# Shaping a nanobody to a DUF3781 domain-containing protein

How can a binder grip a surface where greasy side chains lie among charged ones? The site on this DUF3781 domain-containing protein from the Terrabacteria group combines helices, a loop and a strand. Covering its nonpolar groups can favor association, but any charge or backbone polar group that loses its surrounding water needs a new partner.

Target sequence: MKKLIENLDKLHTTELGKIRILRNLEIENTDVVGYCKTIIKDPLSTITEKGKNFYISKADITLTVNKHSYTIITAHKKK

Starting nanobody (VHH): QVQLQESGGGLVQAGGSLRLSCAKSGRGSYTLGMGWFRQAPGKEREFVAAIIWSGGDTNYADSVKGRFTILRDKGMNTAYLQMNSLEPEDTAVYYCAAKVWILSEGRSKLFWGQGTQVTVSS

Folding the sequences together gives this model.
């Protein structure tokens, strides 16, 4: 768990992952990974470790990050 | 269980300084970050400052930049808010907040202090 915060510099996703996250979050930010880092760092976000992933929630946004590779698997908004 | 001990508030004249403290205790937990929010009468609670525990990265509300400094002492598990050049508009109840990892639950939780009154007279 503490490893996520200590390893934010390893956070990454694929080019297809960037497109998917932009679409799912309905944003036009070109720094998708940076945007996700701001959510993880936010004092009001919550982090859960379950299975192979971390789940990070703030407001209506949830991020899924693989805990071994630090790959942002997906991000989405609740409707 | 996690507990936050706040101190350092009070009455001060405009231009003065105060230092708030917030100490976290509790077994089976690890501090991820700490910060302060404040709430003036008739207003919503607003963000003031926060610090990431491991790396020490800080973030401040625009209204306090250059006047307030957040610091941490990892050995004492304590955050400090140094408030300089205080103005009457800084009058509020200041709430310490801590984001803490709970080992047995595998998740983070946000804990709030009980609040400390800061009053800045002109």
């Amino acid at each position: 768990m503490k490893k996520l915060i200590e390893n934010l510099d390893k956070l990454h996703t694929t080019e297809l992952g960037k497109i998917r996250i932009l679409r799912n979050l309905e944003i036009e930010n070109t720094d998708v990974v940076g945007y996700c880092k701001t959510i993880i760092k936010d004092p009001l976000s919550t982090i859960t470790e379950k299975g192979k992933n971390f789940y990070i929630s703030k407001a209506d946004i949830t991020l899924t990050v693989n805990k071994h590779s630090y790959t942002i698997i997906t991000a989405h908004k609740k409707k | 269980q996690v507990q936050l001990q706040e101190s350092g508030g009070g009455l001060v004249q405009a231009g003065g300084s105060l230092r708030l403290s917030c100490a976290k205790s509790g077994r089976g937990s690890y501090t991820l970050g700490m910060g302060w929010f404040r709430q003036a009468p008739g207003k919503e609670r607003e963000f003031v400052a926060a610090i990431i525990w491991s790396g020490g990265d800080t973030n401040y509300a625009d209204s306090v930049k250059g006047r307030f400094t957040i610091l941490r002492d990892k050995g004492m598990n304590t955050a400090y808010l140094q408030m300089n050049s205080l103005e009457p508009e800084d009058t509020a109840v200041y709430y310490c907040a801590a984001k803490v990892w709970i080992l047995s639950e595998g998740r983070s939780k946000l804990f709030w202090g009980q609040g400390t009154q800061v009053t800045v007279s002109s």

Residues are numbered sequentially along each chain, without an antibody numbering scheme. All structures and outcomes here are computed predictions, with no laboratory measurement behind them. Each round makes substitutions in the template, the best nanobody so far, and is compared with it.

## Round 1: Arg107Ile

Arg107Ile, in CDR3, gives a predicted gain in binding and becomes the template. The arginine rests against the target's Thr48, whereas the isoleucine lies against Thr46 on the same strand. Threonine offers a methyl group, which plausibly suits a compact hydrocarbon better than a long, flexible, charged side chain.

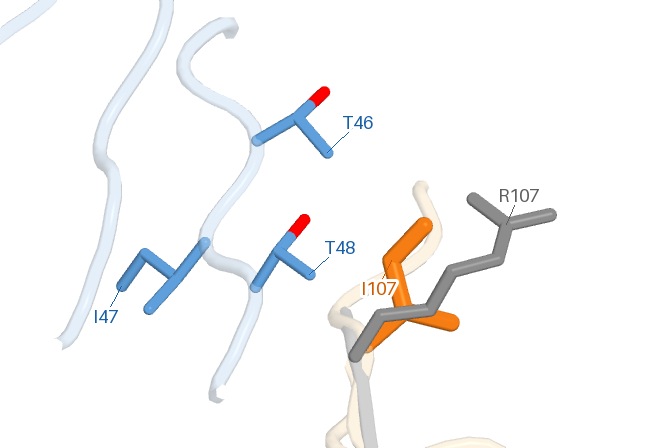
Arg107Ile beside Thr46, Ile47 and Thr48, with the old side chain gray, the new one orange and target residues blue. Each close-up shows one of several predicted models, with close polar atoms joined by dashes; the text follows the consensus of the predictions, so the two can differ.

## Round 2: Gly106Pro + Leu110Tyr

With Gly106Pro + Leu110Tyr in CDR3, predicted binding is weaker, so the template stays. Proline keeps the backbone hydrogen bond to the target's Glu49, and tyrosine covers Leu44 and Thr46 where leucine only grazes Pro43 and Leu44. The binder's Trp101, however, loses the target's Ile47, Thr48 and Glu49. That may outweigh new packing elsewhere, including on the target's Ile5, but neither substitution can be blamed alone.

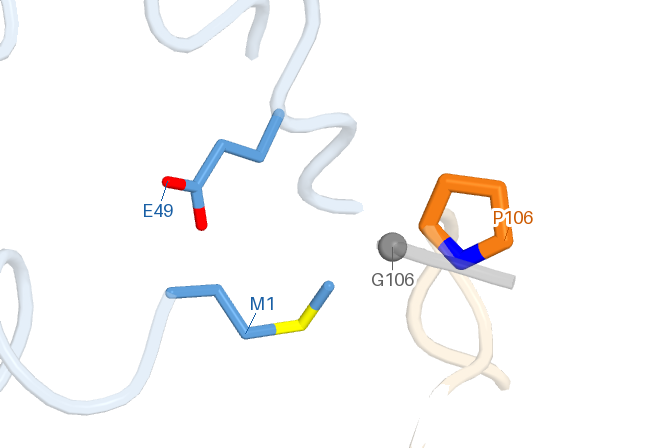
Gly106Pro with target residues Met1 and Glu49.

## Round 3: Ile52Thr

Ile52Thr, in CDR2, is predicted to be deleterious and is dropped. Both side chains touch the target's Lys41, and the binder's Ala50 gains contact with Pro43, so the contacts do not explain the loss. Possibly the smaller, more polar threonine covers lysine's hydrocarbon stem less well.

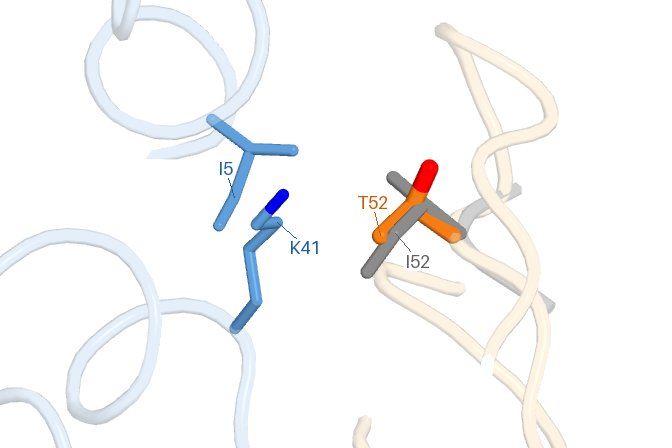
Ile52Thr with target residues Ile5 and Lys41.

## Round 4: Ser54Leu

A large predicted loss follows Ser54Leu in CDR2, and the template is unchanged. Serine only brushes the target's helical Ile5 and Glu6, and the leucine variant cannot be placed reliably on the target. Leucine may be too bulky here, or a poor neighbor for glutamate's charge.

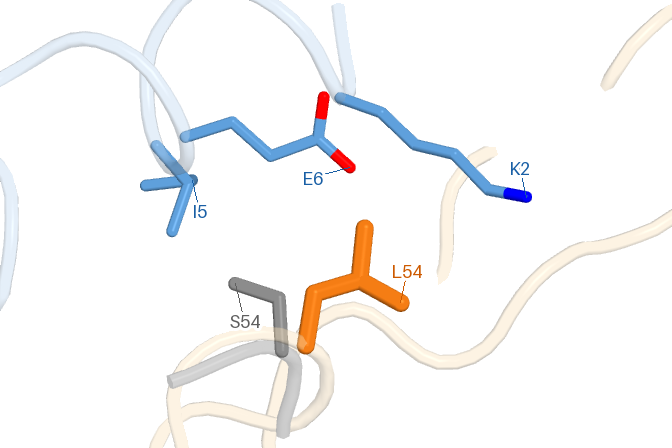
Ser54Leu with target residues Lys2, Ile5 and Glu6.

## Round 5: Gly106Tyr

Gly106Tyr is predicted to be neutral and is not adopted. The backbone hydrogen bond to the target's Glu49 persists and the ring adds packing on that residue, while the binder's Tyr30 loses touch with Lys2. There appears to be room for a large side chain at 106, though bulk alone brings no clear benefit.

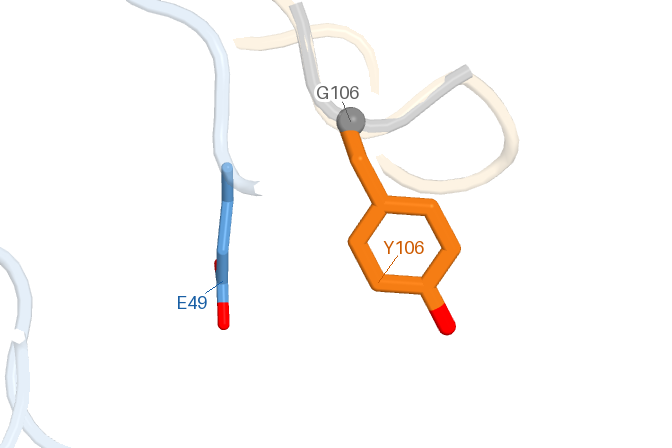
Gly106Tyr with the target's Glu49.

## Round 6: Leu32Val

Leu32Val, in CDR1, makes predicted binding much weaker and is discarded. Leucine lies against the target's Met1, while valine leaves the binding arrangement uncertain. Both are hydrophobic, so shape may matter: valine is shorter and branches closer to the backbone.

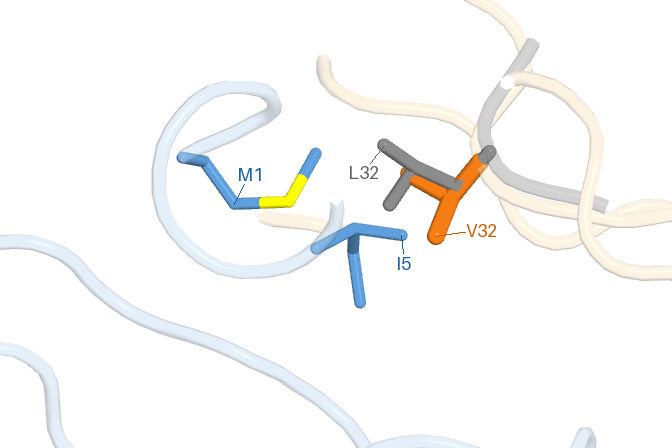
Leu32Val with target residues Met1 and Ile5.

## Round 7: Ser108Phe

Ser108Phe, in CDR3, is predicted to be strongly deleterious, leaving the template in place. Serine pairs its backbone with that of the target's Ile47, adds a side-chain hydrogen bond to that backbone, and nestles against the residue. No dependable complex emerges with phenylalanine, which lacks the hydroxyl and may also crowd the strand.

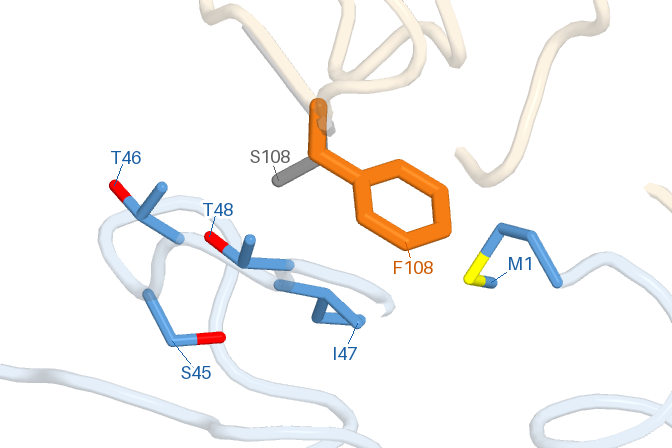
Ser108Phe laid onto the earlier design's pose, with target residues Met1, Ser45, Thr46, Ile47 and Thr48.

## Round 8: Gly106Asp

Gly106Asp brings a large predicted loss and is set aside. Glycine hydrogen-bonds through its backbone to the target's Glu49, but the aspartate variant has no trustworthy placement. Since the much larger tyrosine is tolerated, repulsion between neighboring carboxylates is a likelier cause than size.

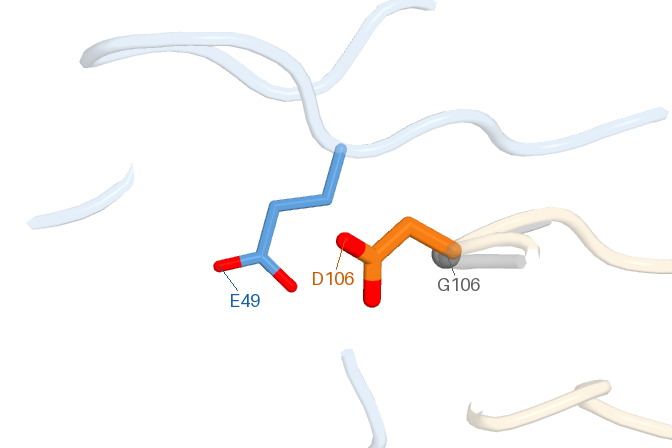
Gly106Asp with the target's Glu49.

## Round 9: Trp101Tyr

Predicted binding is much weaker with Trp101Tyr in CDR3, so the template keeps tryptophan. Its broad ring system spans the target's Met1, Ile47, Thr48 and Glu49, linking the N-terminus to the strand. The tyrosine variant cannot be positioned with confidence, suggesting that being aromatic is not enough to fill this space.

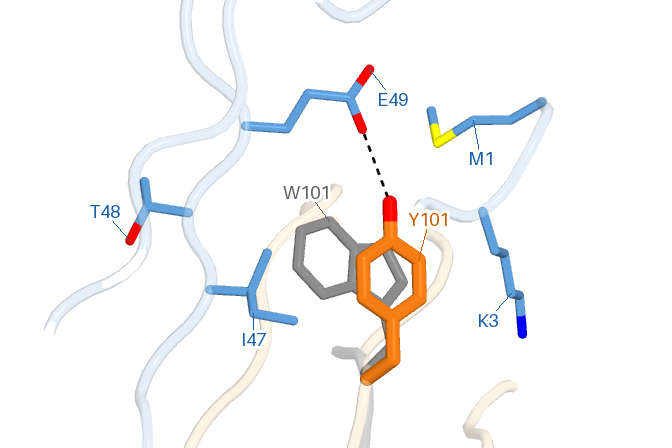
Trp101Tyr with target residues Met1, Lys3, Ile47, Thr48 and Glu49.

## Round 10: Tyr30Leu + Leu32Tyr

Tyr30Leu + Leu32Tyr, both in CDR1, cause a large predicted loss and are not kept. In the template, Tyr30 meets the target's Lys2 and Leu32 meets Met1. With the side chains exchanged, the complex is poorly defined. This fits the sensitivity already seen at 32, but either substitution could be responsible.

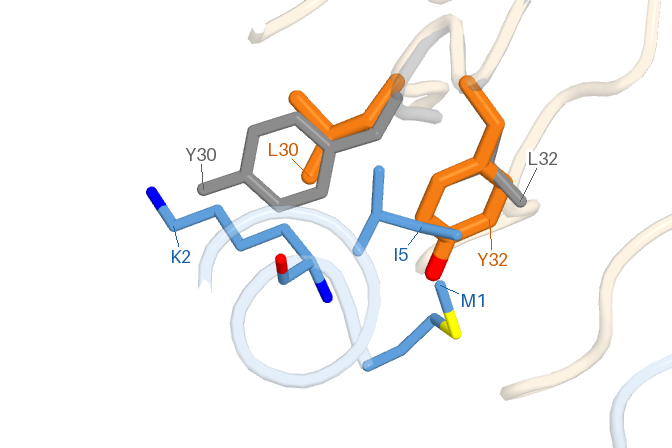
Tyr30Leu + Leu32Tyr laid onto the earlier design's pose, with target residues Met1, Lys2 and Ile5.

## Round 11: Asp57Asn

Asp57Asn, in CDR2, is predicted to be strongly deleterious and is dropped. Aspartate forms a salt bridge with the target's Lys41 in the starting design but makes only marginal contact in this template, and the asparagine variant has no reliable placement. So faint a contact hardly explains the loss. Asparagine keeps the size and removes the charge, so longer-range attraction to the lysine may matter.

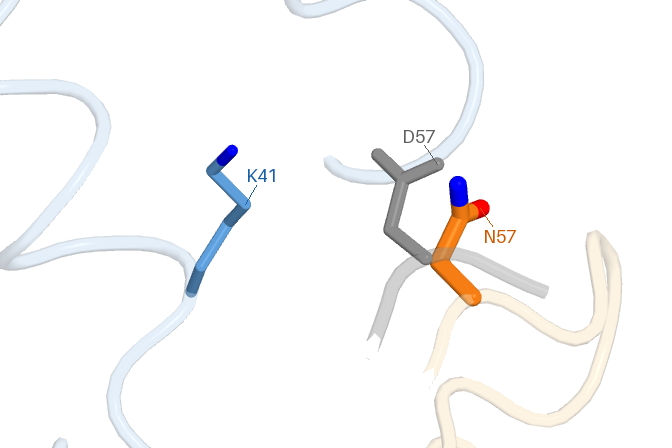
Asp57Asn with the target's Lys41.

## Round 12: Tyr30His

With Tyr30His in CDR1, predicted binding is stronger, and this variant becomes the template. Tyrosine leans on the target's Lys2, whereas histidine has no consistent target contact. Meanwhile the binder's framework residue Phe47 gains packing on Pro43. The smaller ring may let the nanobody seat differently, but the contacts offer no direct explanation.

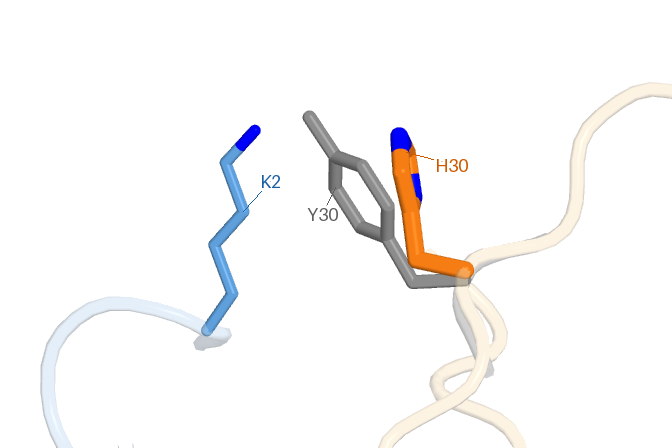
Tyr30His with the target's Lys2.

## Round 13: Gly33Ile + Gly106Arg

Gly33Ile + Gly106Arg are together predicted to be beneficial, and both enter the template. In CDR1, where glycine has no lasting contact, isoleucine reaches the target's Ile5, Lys41 and Pro43. In CDR3, arginine keeps the backbone hydrogen bond to Glu49 and adds a salt bridge to it. The binder's Leu110 and Trp112 also settle against the target's Leu44. Filling a nonpolar gap and pairing opposite charges are both plausible gains, but their shares cannot be separated.

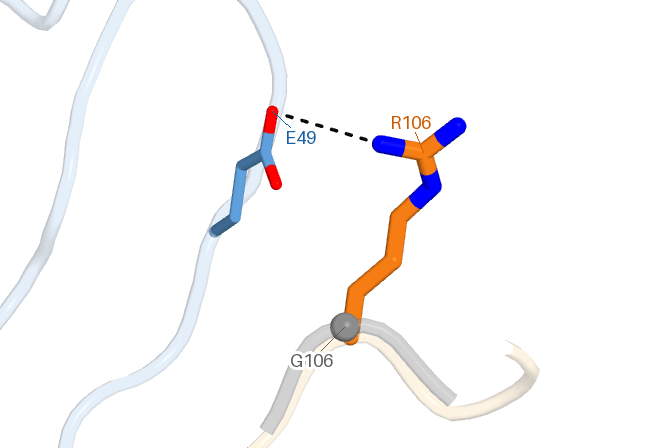
Gly106Arg with the target's Glu49.

## Round 14: Ser108Ala

Ser108Ala produces a large predicted loss, and the template keeps serine. Alanine removes the hydroxyl that bonds to the backbone of the target's Ile47, and no convincing complex remains. Crowding cannot explain this result. Since both a smaller and a larger replacement fare badly, the missing hydroxyl is the simplest shared cause.

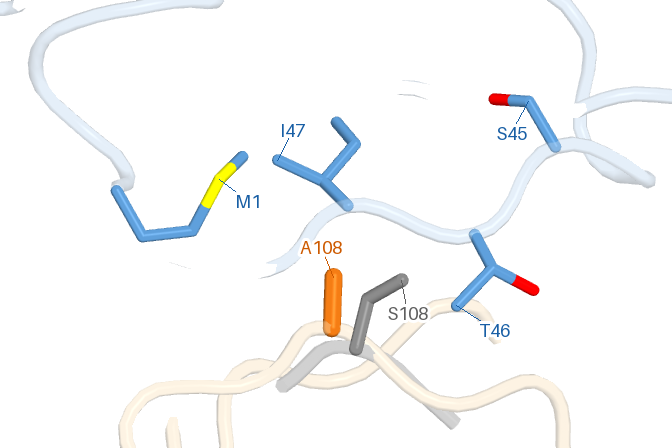
Ser108Ala with target residues Met1, Ser45, Thr46 and Ile47.

## Round 15: Trp101Met

Trp101Met weakens predicted binding and is not carried forward. Methionine keeps the target's Met1 and reaches Lys2, but gives up Ile47, Thr48 and Glu49. The binder's Arg106 also trades its salt bridge with Glu49 for simple packing, while Lys99 gains a hydrogen bond to the target's Ile40 backbone. Like tyrosine, methionine seems unable to replace tryptophan's wide, flat surface.

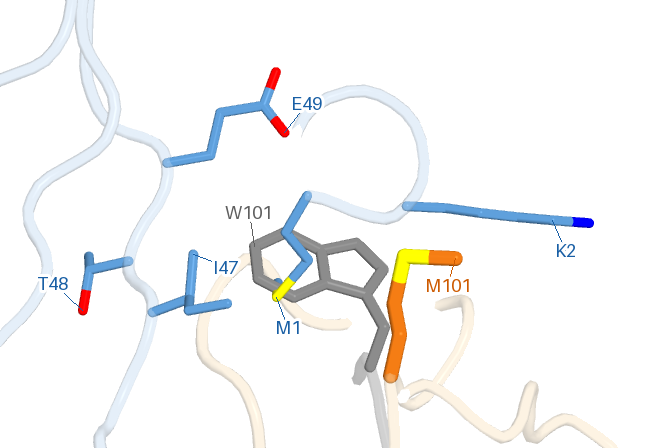
Trp101Met with target residues Met1, Lys2, Ile47, Thr48 and Glu49.

## Round 16: Leu32Gly

For Leu32Gly the result is a predicted loss, so the template stands. Leucine, which now rests on the target's Ile5, gives way to a residue with no steady contact, and the binder's Ile33 loses Pro43. Leucine may therefore support its neighbor as well. Glycine costs less than valine does in round 6, but the templates differ, so the losses are not directly comparable.

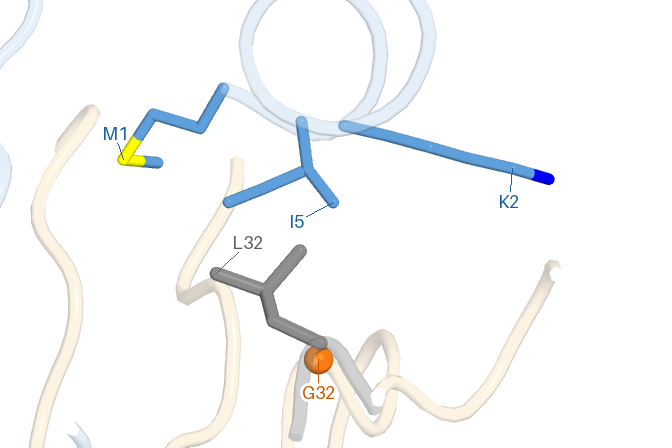
Leu32Gly with target residues Met1, Lys2 and Ile5.

## Round 17: Ile107Thr

Ile107Thr leaves predicted binding about the same and is not adopted. Isoleucine's packing on the target's Thr46 is replaced by packing on Thr48 and hydrogen bonds to Thr48 and the Ile47 backbone. The binder's Ser108 loses its packing on Ile47. New hydrogen bonds replace bonds to water, which may explain why they bring no net gain.

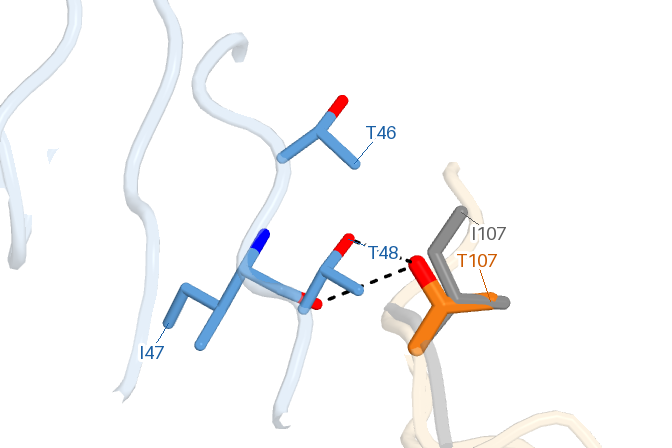
Ile107Thr with target residues Thr46, Ile47 and Thr48.

## Round 18: His30Glu

His30Glu is predicted to be neutral, and the template retains histidine. In this template histidine does touch the target's Lys2, while glutamate merely skims Met1 and forms no salt bridge with the lysine. The binder's Arg106 adds packing on Glu49. Direct contact from position 30 appears to contribute little.

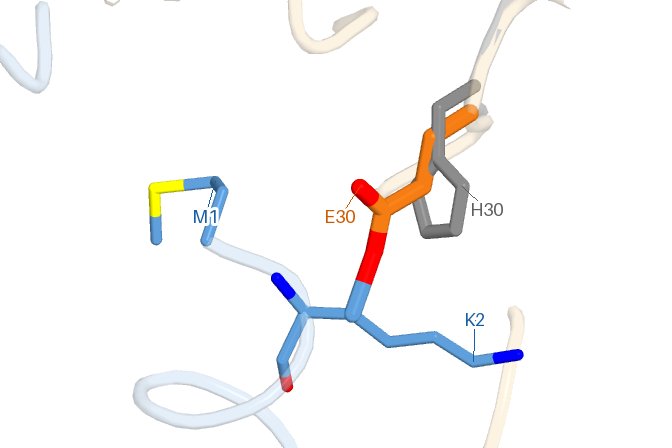
His30Glu with target residues Met1 and Lys2.

## What this target wants from a binder

The best design is the template from round 13, carrying Tyr30His + Gly33Ile + Gly106Arg + Arg107Ile. Its predicted binding is much stronger than that of the starting nanobody, and its interface is modelled with confidence.

Final sequence: QVQLQESGGGLVQAGGSLRLSCAKSGRGSHTLIMGWFRQAPGKEREFVAAIIWSGGDTNYADSVKGRFTILRDKGMNTAYLQMNSLEPEDTAVYYCAAKVWILSERISKLFWGQGTQVTVSS

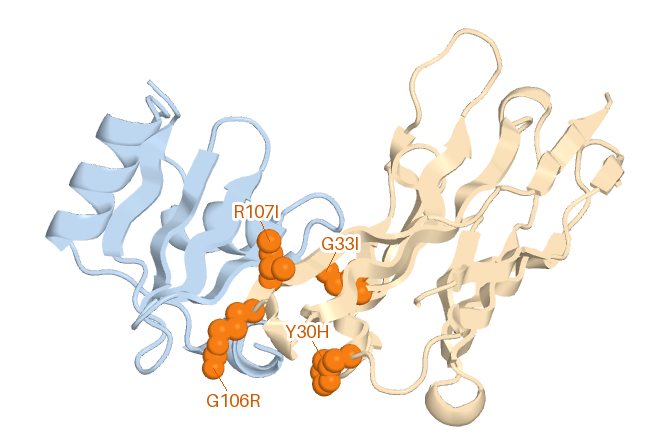
The whole final complex, with the target pale blue, the binder pale orange and side chains that differ from the start as orange spheres.

Along the target's strand, the predictions favor a CDR3 with Trp101 spanning Met1 and Ile47 through Glu49, and Ser108 bonding to the Ile47 backbone. Position 107 does well with a compact, branched side chain, either isoleucine or threonine. At 106, facing Glu49, the best design has arginine, though its benefit is seen only together with Ile33.

Near the target's helices, the predictions favor hydrophobic Leu32, Ile33 and Ile52, which together cover Ile5, Lys41 and Pro43. They also favor keeping a small Ser54 beside Glu6 and an acidic Asp57 near Lys41. Position 30 is more forgiving, accepting histidine or glutamate.

At the target's loop, the binder's Lys99 hydrogen-bonds to Asp42 and Ser45, while Phe37, Phe47, Leu110 and Trp112 cover Pro43 and Leu44. None of these is varied alone, so their importance is inferred from the structure.

The predictions argue against shrinking Leu32 or Trp101, removing the hydroxyl at 108, making 52 polar, adding bulk at 54, neutralizing Asp57, or placing an acid at 106 opposite the target's Glu49.